# Mutating an antibody Fv against a Bacillaceae alpha/beta hydrolase

The surface this Fv covers runs from a pair of strands and their connecting turn, near the target's N-terminus, across to a helix and neighbouring loops. The target is an alpha/beta hydrolase from Bacillaceae, possibly just one domain of it. All structures and binding outcomes here are computed predictions, and none has been measured.

Target: MRIEKYKVETPKGTLQYNISGNGKPNIVLINGGSGPIEGWMKILPAISESSSVFSYNRFGVAGSDKPKESQDGFNIVNTLREALTSVGFKPPFLLAGHS

Starting Fv: VH: QVQLVQSGAEVKKPGSSVKVSCKASGYTFTNYGIHWVRQAPGQGLEWIGYIRPGYGTSEYNQKFKDKATITADESTNTAYMELSSLRSEDTAVYYCARRYYPLDYWGQGTLVTVSS VL: DIQMTQSPSTLSASVGDRVTITCSASSSLRAIHWYQQKPGKAPKLLIYTTDNLQSGVPARFSGSGSGTEFTLTISSLQPDDFATYYCHQNLAYPGTFGQGTKVEVK

The predicted pose of the binder on its target:
Amino acid sequence: MRIEKYKVETPKGTLQYNISGNGKPNIVLINGGSGPIEGWMKILPAISESSSVFSYNRFGVAGSDKPKESQDGFNIVNTLREALTSVGFKPPFLLAGHS
Amino acid sequence: QVQLVQSGAEVKKPGSSVKVSCKASGYTFTNYGIHWVRQAPGQGLEWIGYIRPGYGTSEYNQKFKDKATITADESTNTAYMELSSLRSEDTAVYYCARRYYPLDYWGQGTLVTVSS
Amino acid sequence: DIQMTQSPSTLSASVGDRVTITCSASSSLRAIHWYQQKPGKAPKLLIYTTDNLQSGVPARFSGSGSGTEFTLTISSLQPDDFATYYCHQNLAYPGTFGQGTKVEVK
């Protein structure tokens, strides 16, 4: 499976992301630590058959910019919200993550 | 109050270069990319490229990769675009714009006229 | 590159008319933006992310669409609305604009 990556500008830097599928619900995959988008490769084909799936590289990962501020929970959520809004990936969301 | 103020109109001879400035105010300069868009007389809008101040990240439309050089000076909150080897078809209004989702704030435009 | 094609290229209308402008993309897009431009002025953002009205823009403007087909609607055209309108995508580089739709007095 080939994962195409795009870039989105946010106030705190530019992030790499992928959106796969065109169904519902809208699913947002949140990597723990420094895991890249490719960490989802095993499940992405199956879940994107019936839903739309957003995944991204957090600041400091792969082709995303290095962070300019601490990556605490508030900063991560705010950055993600800006990215989702910018690319037109609208609520309601199912959130899925790993650590 | 977000504001982008561009340098004044330029008349240039073929083969020369021009550097257009875009001074930003009313926001944190390094939080947003500055994009450049041109509009030839009577024509539509064409994206040239952008820079992210502070990060140095930039992208160019392949059409303009050998024509335009985009830079930024964080000490003056100013972005620049230099056009090289000017030809008459480079005659256009050149805009800078801030990106936050779309291009939400635009400079007033700089007319560059290339004629002998 | 993603090609954006607007229809019509020119539209003649009277004050009070409902005006609809369409934008077709060569690839499926999740969102597009709309700008208004008057002669001698910079483009002005109207609608961002398909259907969000920019602050200060009159409520008679609205956007809709998905996939490859998007529309800008002016519910009741006003004298201030005679202008050229552009659709825009910036999801893929290079960002691209439609060729423009000029709305002029009938």

Numbering is sequential along each chain rather than by an antibody scheme. Binder residues carry VH or VL, and unmarked residues are the target's. At the outset, VH mainly covers Glu9 through Gly13 and reaches the helix at Glu82, while VL lies over Ile19, Val87 and Lys90. Each mutant is built on the baseline, the best design so far, and compared with it.

## VH Y55D

VH Tyr55, in CDR-H2, hydrogen-bonds to the Lys12 backbone and packs against Gly13, Asp65 and Lys68. Modelled with aspartate here, the Fv appears to bind less well. The mutant cannot be placed confidently on the target. Aspartate probably offers too little surface for this patch, and Asp65 may repel it despite the nearby lysines.

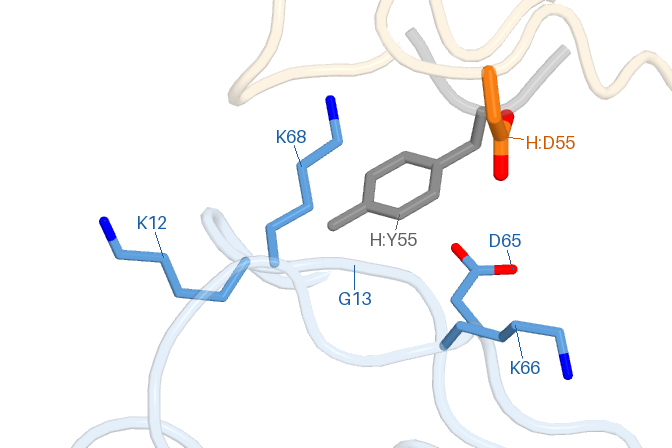
VH Y55D, laid onto the earlier design's pose near Lys12, Gly13, Asp65 and Lys68, with the old side chain gray, the new one orange and target residues blue. Here and below, any dashes link polar atoms that lie close in one sampled model; the text counts only contacts that most of the models share.

## VH N31Q, G54W and Y101R

VH Asn31 rests on Pro11, and VH Gly54 has no steady contact. VH Tyr101, in CDR-H3, hydrogen-bonds to Glu82 and packs on Glu82, Thr85 and Ser86. With these mutations in place, predicted binding is worse. No reliable pose emerges. Tryptophan could strain a loop built around glycine, but the effects cannot be separated.

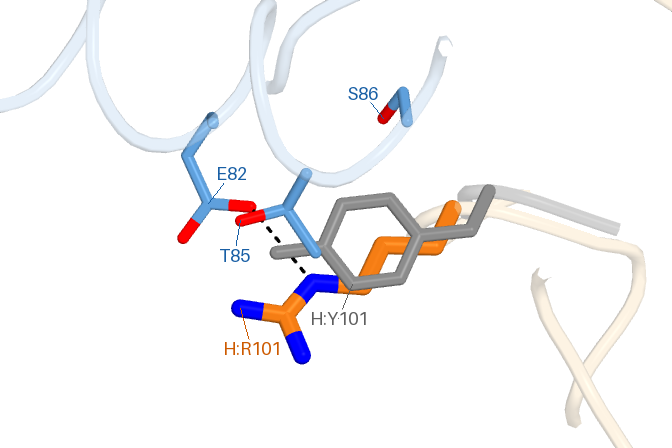
VH Y101R beside Glu82, Thr85 and Ser86.

## VH P53Y, VH T57Y and VL L91N

VH Pro53 makes no consistent contact, VH Thr57 hydrogen-bonds to Asp65, and VL Leu91, in CDR-L3, packs on Val87. This mutant's computed binding is weaker than the baseline's. Its position is uncertain. Reshaping CDR-H2 could be responsible, as could setting a polar amide against valine.

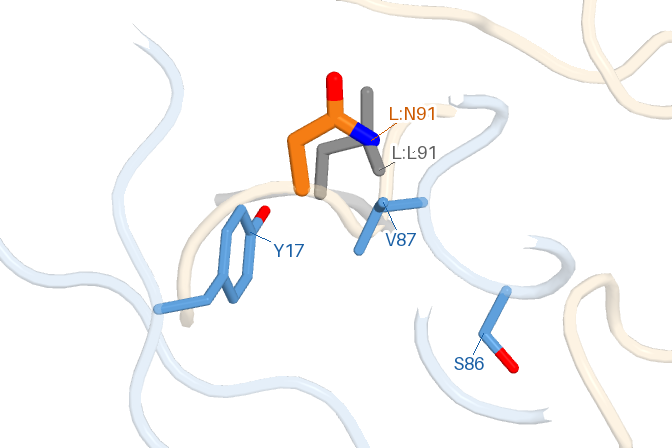
VL L91N near Tyr17, Ser86 and Val87.

## VH R52Y, T57S and Y101H

VH Arg52 hydrogen-bonds to the backbone of Thr10 and Pro11. VH Thr57 bonds to Asp65, and VH Tyr101 lies along the helix at Glu82. Relative to the baseline, these mutations weaken the predicted association. The model settles on no dependable arrangement. Tyrosine cannot easily mimic arginine's donors to backbone carbonyls, though that is only one possible cause.

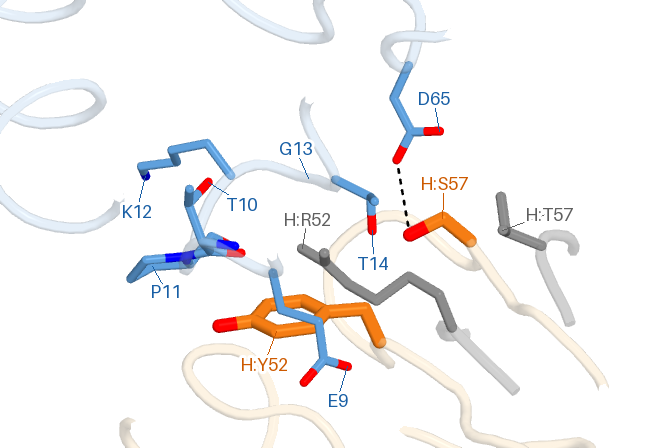
VH R52Y and T57S near Thr10, Pro11 and Asp65.

## VH Y32R, VH Y50K and VL R30F

VH Tyr32 packs on Pro11 and VH Tyr50 on Glu9. VL Arg30, in CDR-L1, lies against Ile19 and hydrogen-bonds to the Gly21 backbone. Carrying these mutations, the Fv is expected to attach less firmly. There is no trustworthy pose to inspect. Aromatic packing and a hydrogen-bond donor are removed together, so the cause stays open.

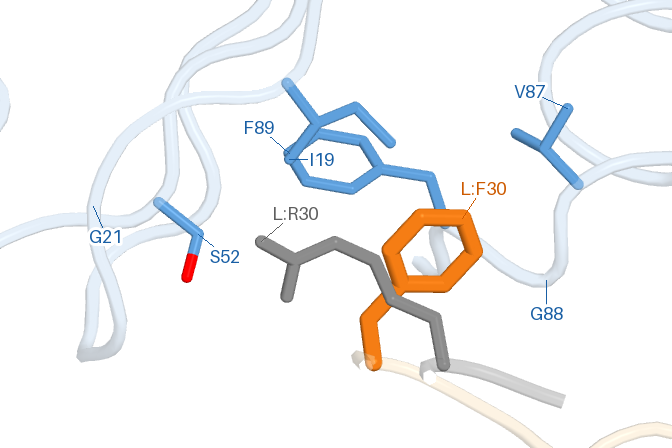
VL R30F near Ile19, Gly21 and Phe89.

## VH Y50F

This mutation removes only the hydroxyl from VH Tyr50, which packs against Glu9. The calculation suggests poorer binding. The mutant lacks a well-defined pose, and the contacts do not explain why, since the hydroxyl shows no hydrogen bond to the target. It may help maintain a polar environment around the carboxylate.

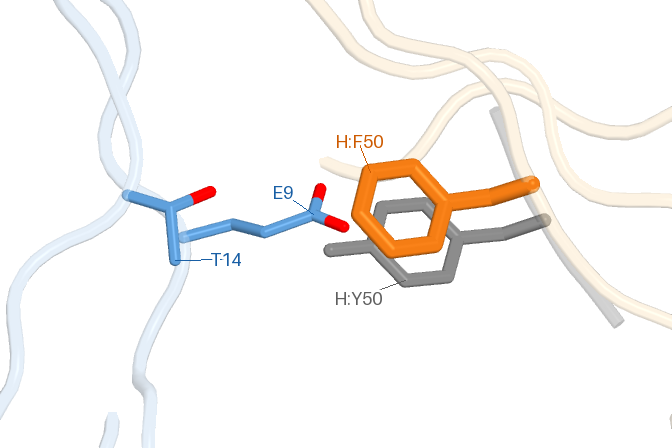
VH Y50F beside Glu9 and Thr14.

## VH Y55W

Tryptophan replaces VH Tyr55, which bonds to the Lys12 backbone and covers Gly13, Asp65 and Lys68. In the model, this appears to enhance binding, and the mutant becomes the baseline.

VH Trp55 keeps that packing, now packs on Lys12 as well, and hydrogen-bonds to the Lys66 backbone instead. The VH Gly54 backbone also gains a hydrogen bond to Lys68. A broad indole probably suits the exposed glycine and the lysines' aliphatic stems, which would also fit the loss with aspartate.

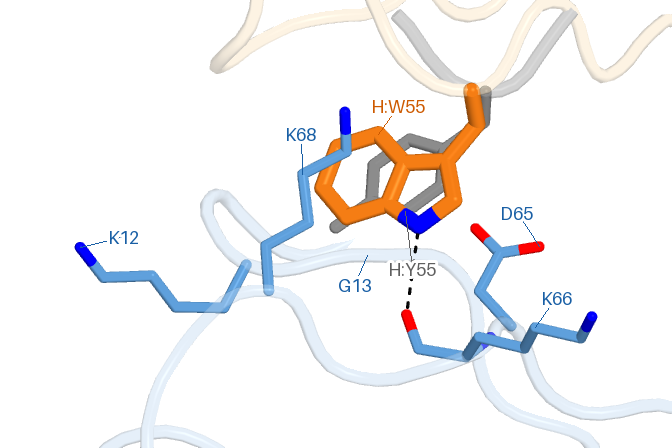
VH Y55W among Lys12, Gly13, Asp65, Lys66 and Lys68.

## VL A31V

VL Ala31, in CDR-L1, only grazes Val87 and Gly88. With valine in place, the Fv is predicted to bind better, and the mutation joins VH Y55W in the baseline. VL Val31 packs on Gly88. Its extra methyl groups likely fill a small gap just past the helix, where glycine leaves room for a close approach.

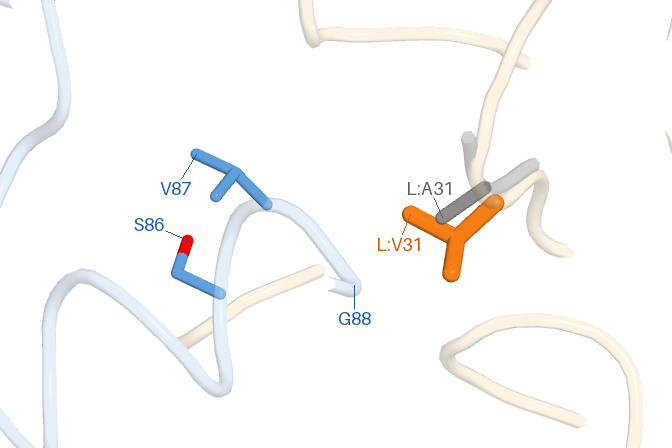
VL A31V beside Ser86, Val87 and Gly88.

## VH R99Y

VH Arg99, in CDR-H3, packs against Glu9 and forms a salt bridge with it. The tyrosine mutant's computed binding is far weaker than the baseline's. No convincing pose is found. The salt bridge is necessarily gone, but charge need not be the explanation: a rigid ring may fit badly where a flexible chain lay.

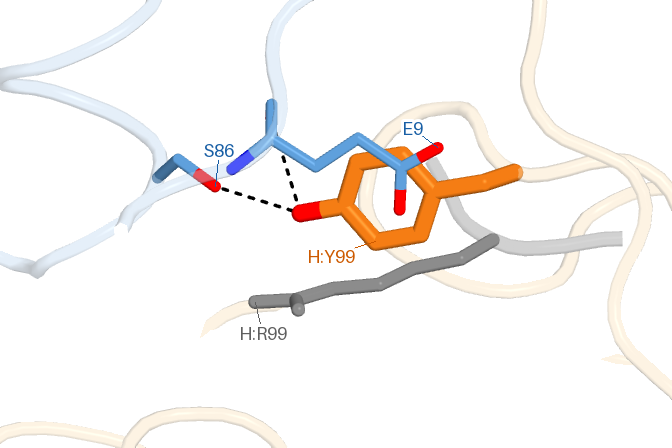
VH R99Y near Glu9 and Ser86.

## VH Y32H, VL R30F and VL Y93L

In the current baseline, VH Tyr32 just brushes Pro11, VL Arg30 packs on Ile19, Gly88 and Phe89, and VL Tyr93 hydrogen-bonds to Glu9. These mutations greatly weaken the predicted association. The Fv's placement is unresolved. Leucine cannot supply the bond to Glu9, but either of the other mutations could matter as much.

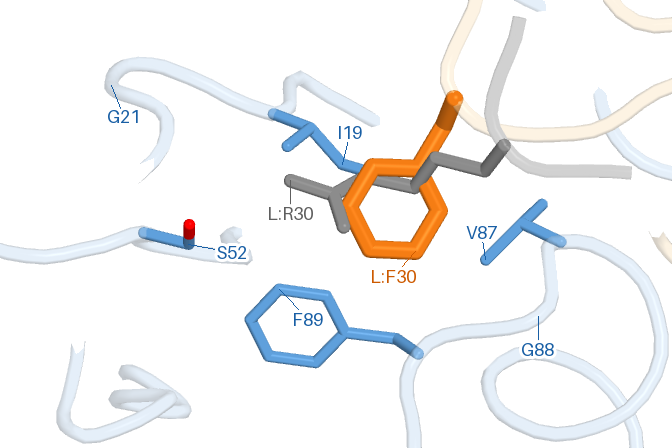
VL R30F near Ile19, Gly88 and Phe89.

## VH Y50G

Glycine removes the whole side chain that VH Tyr50 lays against Glu9. Carrying it, the Fv is expected to attach much less firmly. The model cannot position it with confidence. A cavity probably opens beside Glu9, and the phenylalanine result suggests that both ring and hydroxyl contribute.

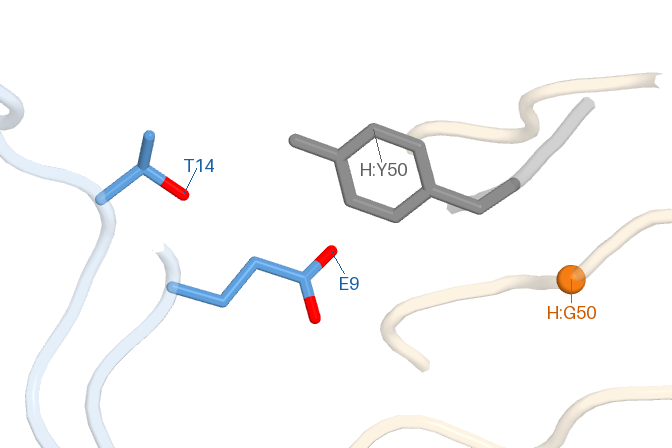
VH Y50G beside Glu9 and Thr14.

## VL R30F

Here VL Arg30, lying on Ile19, Gly88 and Phe89, is the only residue changed. The calculation points to much poorer binding. Again there is no secure pose. This mutation alone could therefore account for the losses in both combinations containing it, without clearing its partners. Despite the hydrophobic neighbours, the site seems to prefer a flexible chain with a polar tip.

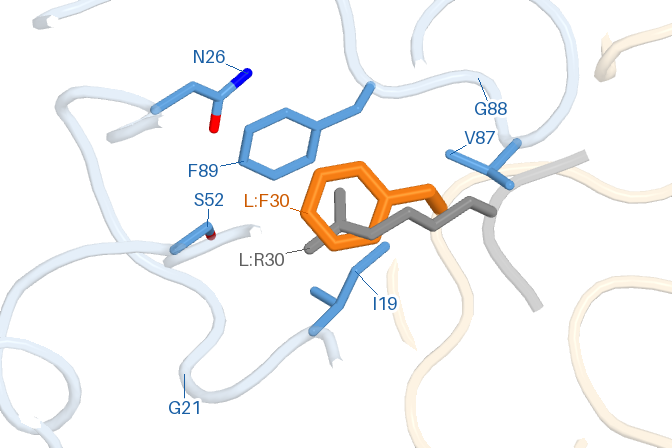
VL R30F near Ile19, Gly21, Gly88, Phe89 and the target's Ser52.

## VH N31D

VH Asn31, in CDR-H1, packs on Pro11, and aspartate has nearly the same shape. As modelled, the swap appears to impair binding. VH Asp31 still packs on Pro11, so the contacts do not account for the drop. Partly burying a charge against proline may be the cost.

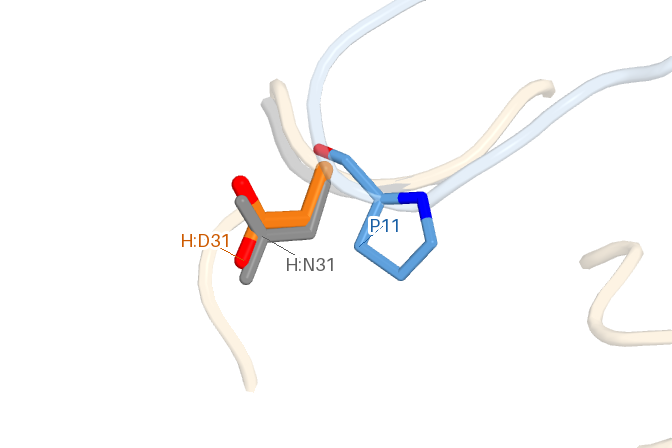
VH N31D beside Pro11.

## VH N31W

A much larger side chain now replaces VH Asn31 against Pro11. With tryptophan in place, predicted binding is far worse. VH Trp31 packs on Pro11 but finds no new partner. The contacts give no clear reason, though the bulk may disturb how the loop sits.

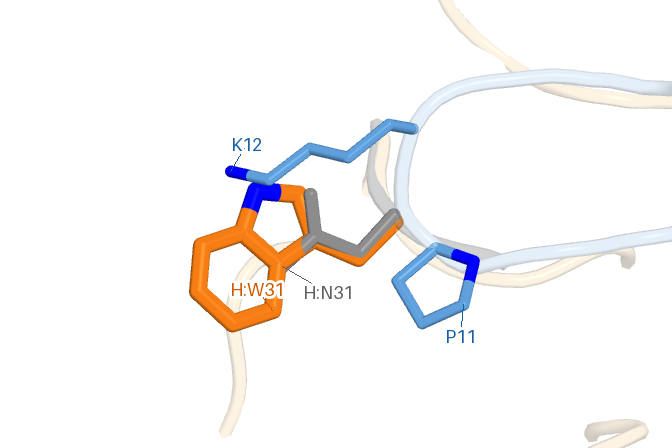
VH N31W near Pro11 and Lys12.

## VH T57S, VH Y100F and VL L91F

VH Thr57 by now has only a marginal contact with Asp65. VH Tyr100 packs on Pro11 and Glu82 and hydrogen-bonds to the latter, while VL Leu91 sits on Val87. This mutant's computed binding falls far below the baseline's. Its pose is unreliable. Losing the hydroxyl at Glu82 and crowding Val87 are both plausible causes, and neither is isolated.

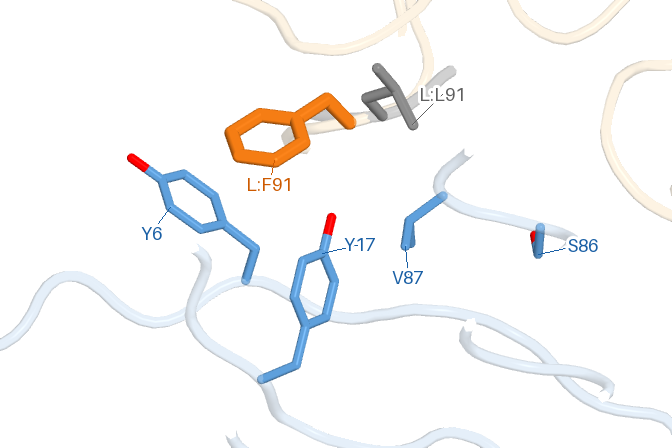
VL L91F near Tyr6, Tyr17, Ser86 and Val87.

## VH N31S, R99L and Y101R

VH Asn31 packs on Pro11, and VH Arg99 pairs with Glu9. VH Tyr101 hydrogen-bonds to Glu82 and packs on Thr85 and Ser86. Together, these mutations strengthen the predicted association relative to the baseline, and all are kept.

VH Ser31 stays on Pro11, and VH Leu99 packs on Glu9 without a salt bridge. VH Arg101 forms a salt bridge with Glu82 while still lying along Thr85 and Ser86, and VL Val31 gains packing on Val87.

The new charge pair may help, but no mutation can take the credit alone, and VH Y101R also appeared in an earlier, unfavourable combination. The Glu9 salt bridge is evidently dispensable in this setting, so the trouble with tyrosine at VH 99 may well have been shape.

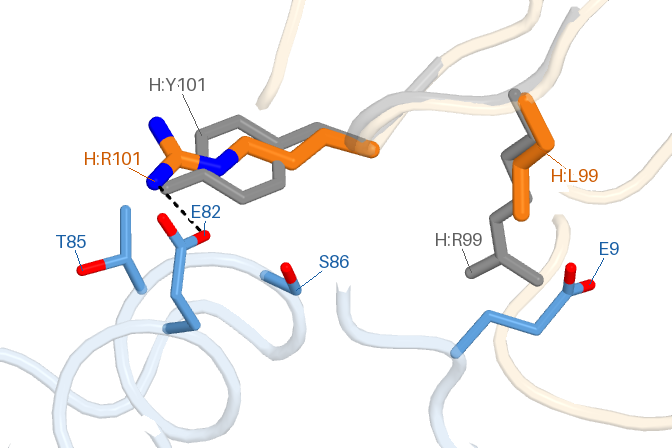
VH Y101R and R99L near Glu9, Glu82, Thr85 and Ser86.

## The resulting Fv

The best design carries VH N31S, Y55W, R99L and Y101R with VL A31V. It is predicted to bind far better than the starting Fv, although its modelled interface is only moderately confident.

Final Fv: VH: QVQLVQSGAEVKKPGSSVKVSCKASGYTFTSYGIHWVRQAPGQGLEWIGYIRPGWGTSEYNQKFKDKATITADESTNTAYMELSSLRSEDTAVYYCARLYRPLDYWGQGTLVTVSS VL: DIQMTQSPSTLSASVGDRVTITCSASSSLRVIHWYQQKPGKAPKLLIYTTDNLQSGVPARFSGSGSGTEFTLTISSLQPDDFATYYCHQNLAYPGTFGQGTKVEVK

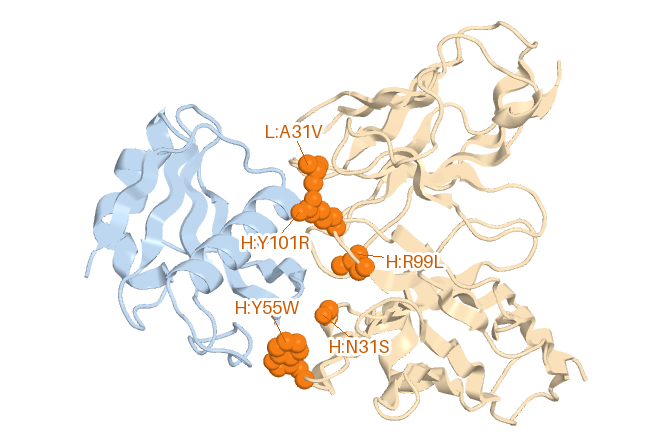
The whole final complex, with the target pale blue, the binder pale orange and side chains that differ from the start as orange spheres.

## What this target wants from a binder

The predictions favor a close fit around Glu9 and Pro11. Glu9 takes a hydrogen bond from VH His35 and packing from VH Tyr50 and Leu99. VH Arg52 bonds to the Thr10 and Pro11 backbone, while Pro11 seems to suit a small, neutral residue at VH 31.

The best-supported gains come from single mutations: a large aromatic at VH 55, covering Lys12, Gly13, Asp65 and Lys68, and a small branched hydrophobe at VL 31, by Val87 and Gly88. Single mutations also argue for keeping VH Tyr50 and VL Arg30, which finally packs on Ile19 and Phe89 and hydrogen-bonds to the target's Ser52.

On the helix, the favored design gives Glu82 a hydroxyl from VH Tyr100 and a positive charge from VH Arg101, with VL Leu91 against Val87. These were changed only in combinations, and the salt bridges from VH Glu59 to Lys7 and VL Asp51 to Lys90 were never varied.

The predictions disfavor aspartate at VH 31 or 55, phenylalanine or glycine at VH 50, and the aromatic rings tried alone at VH 31, VH 99 and VL 30.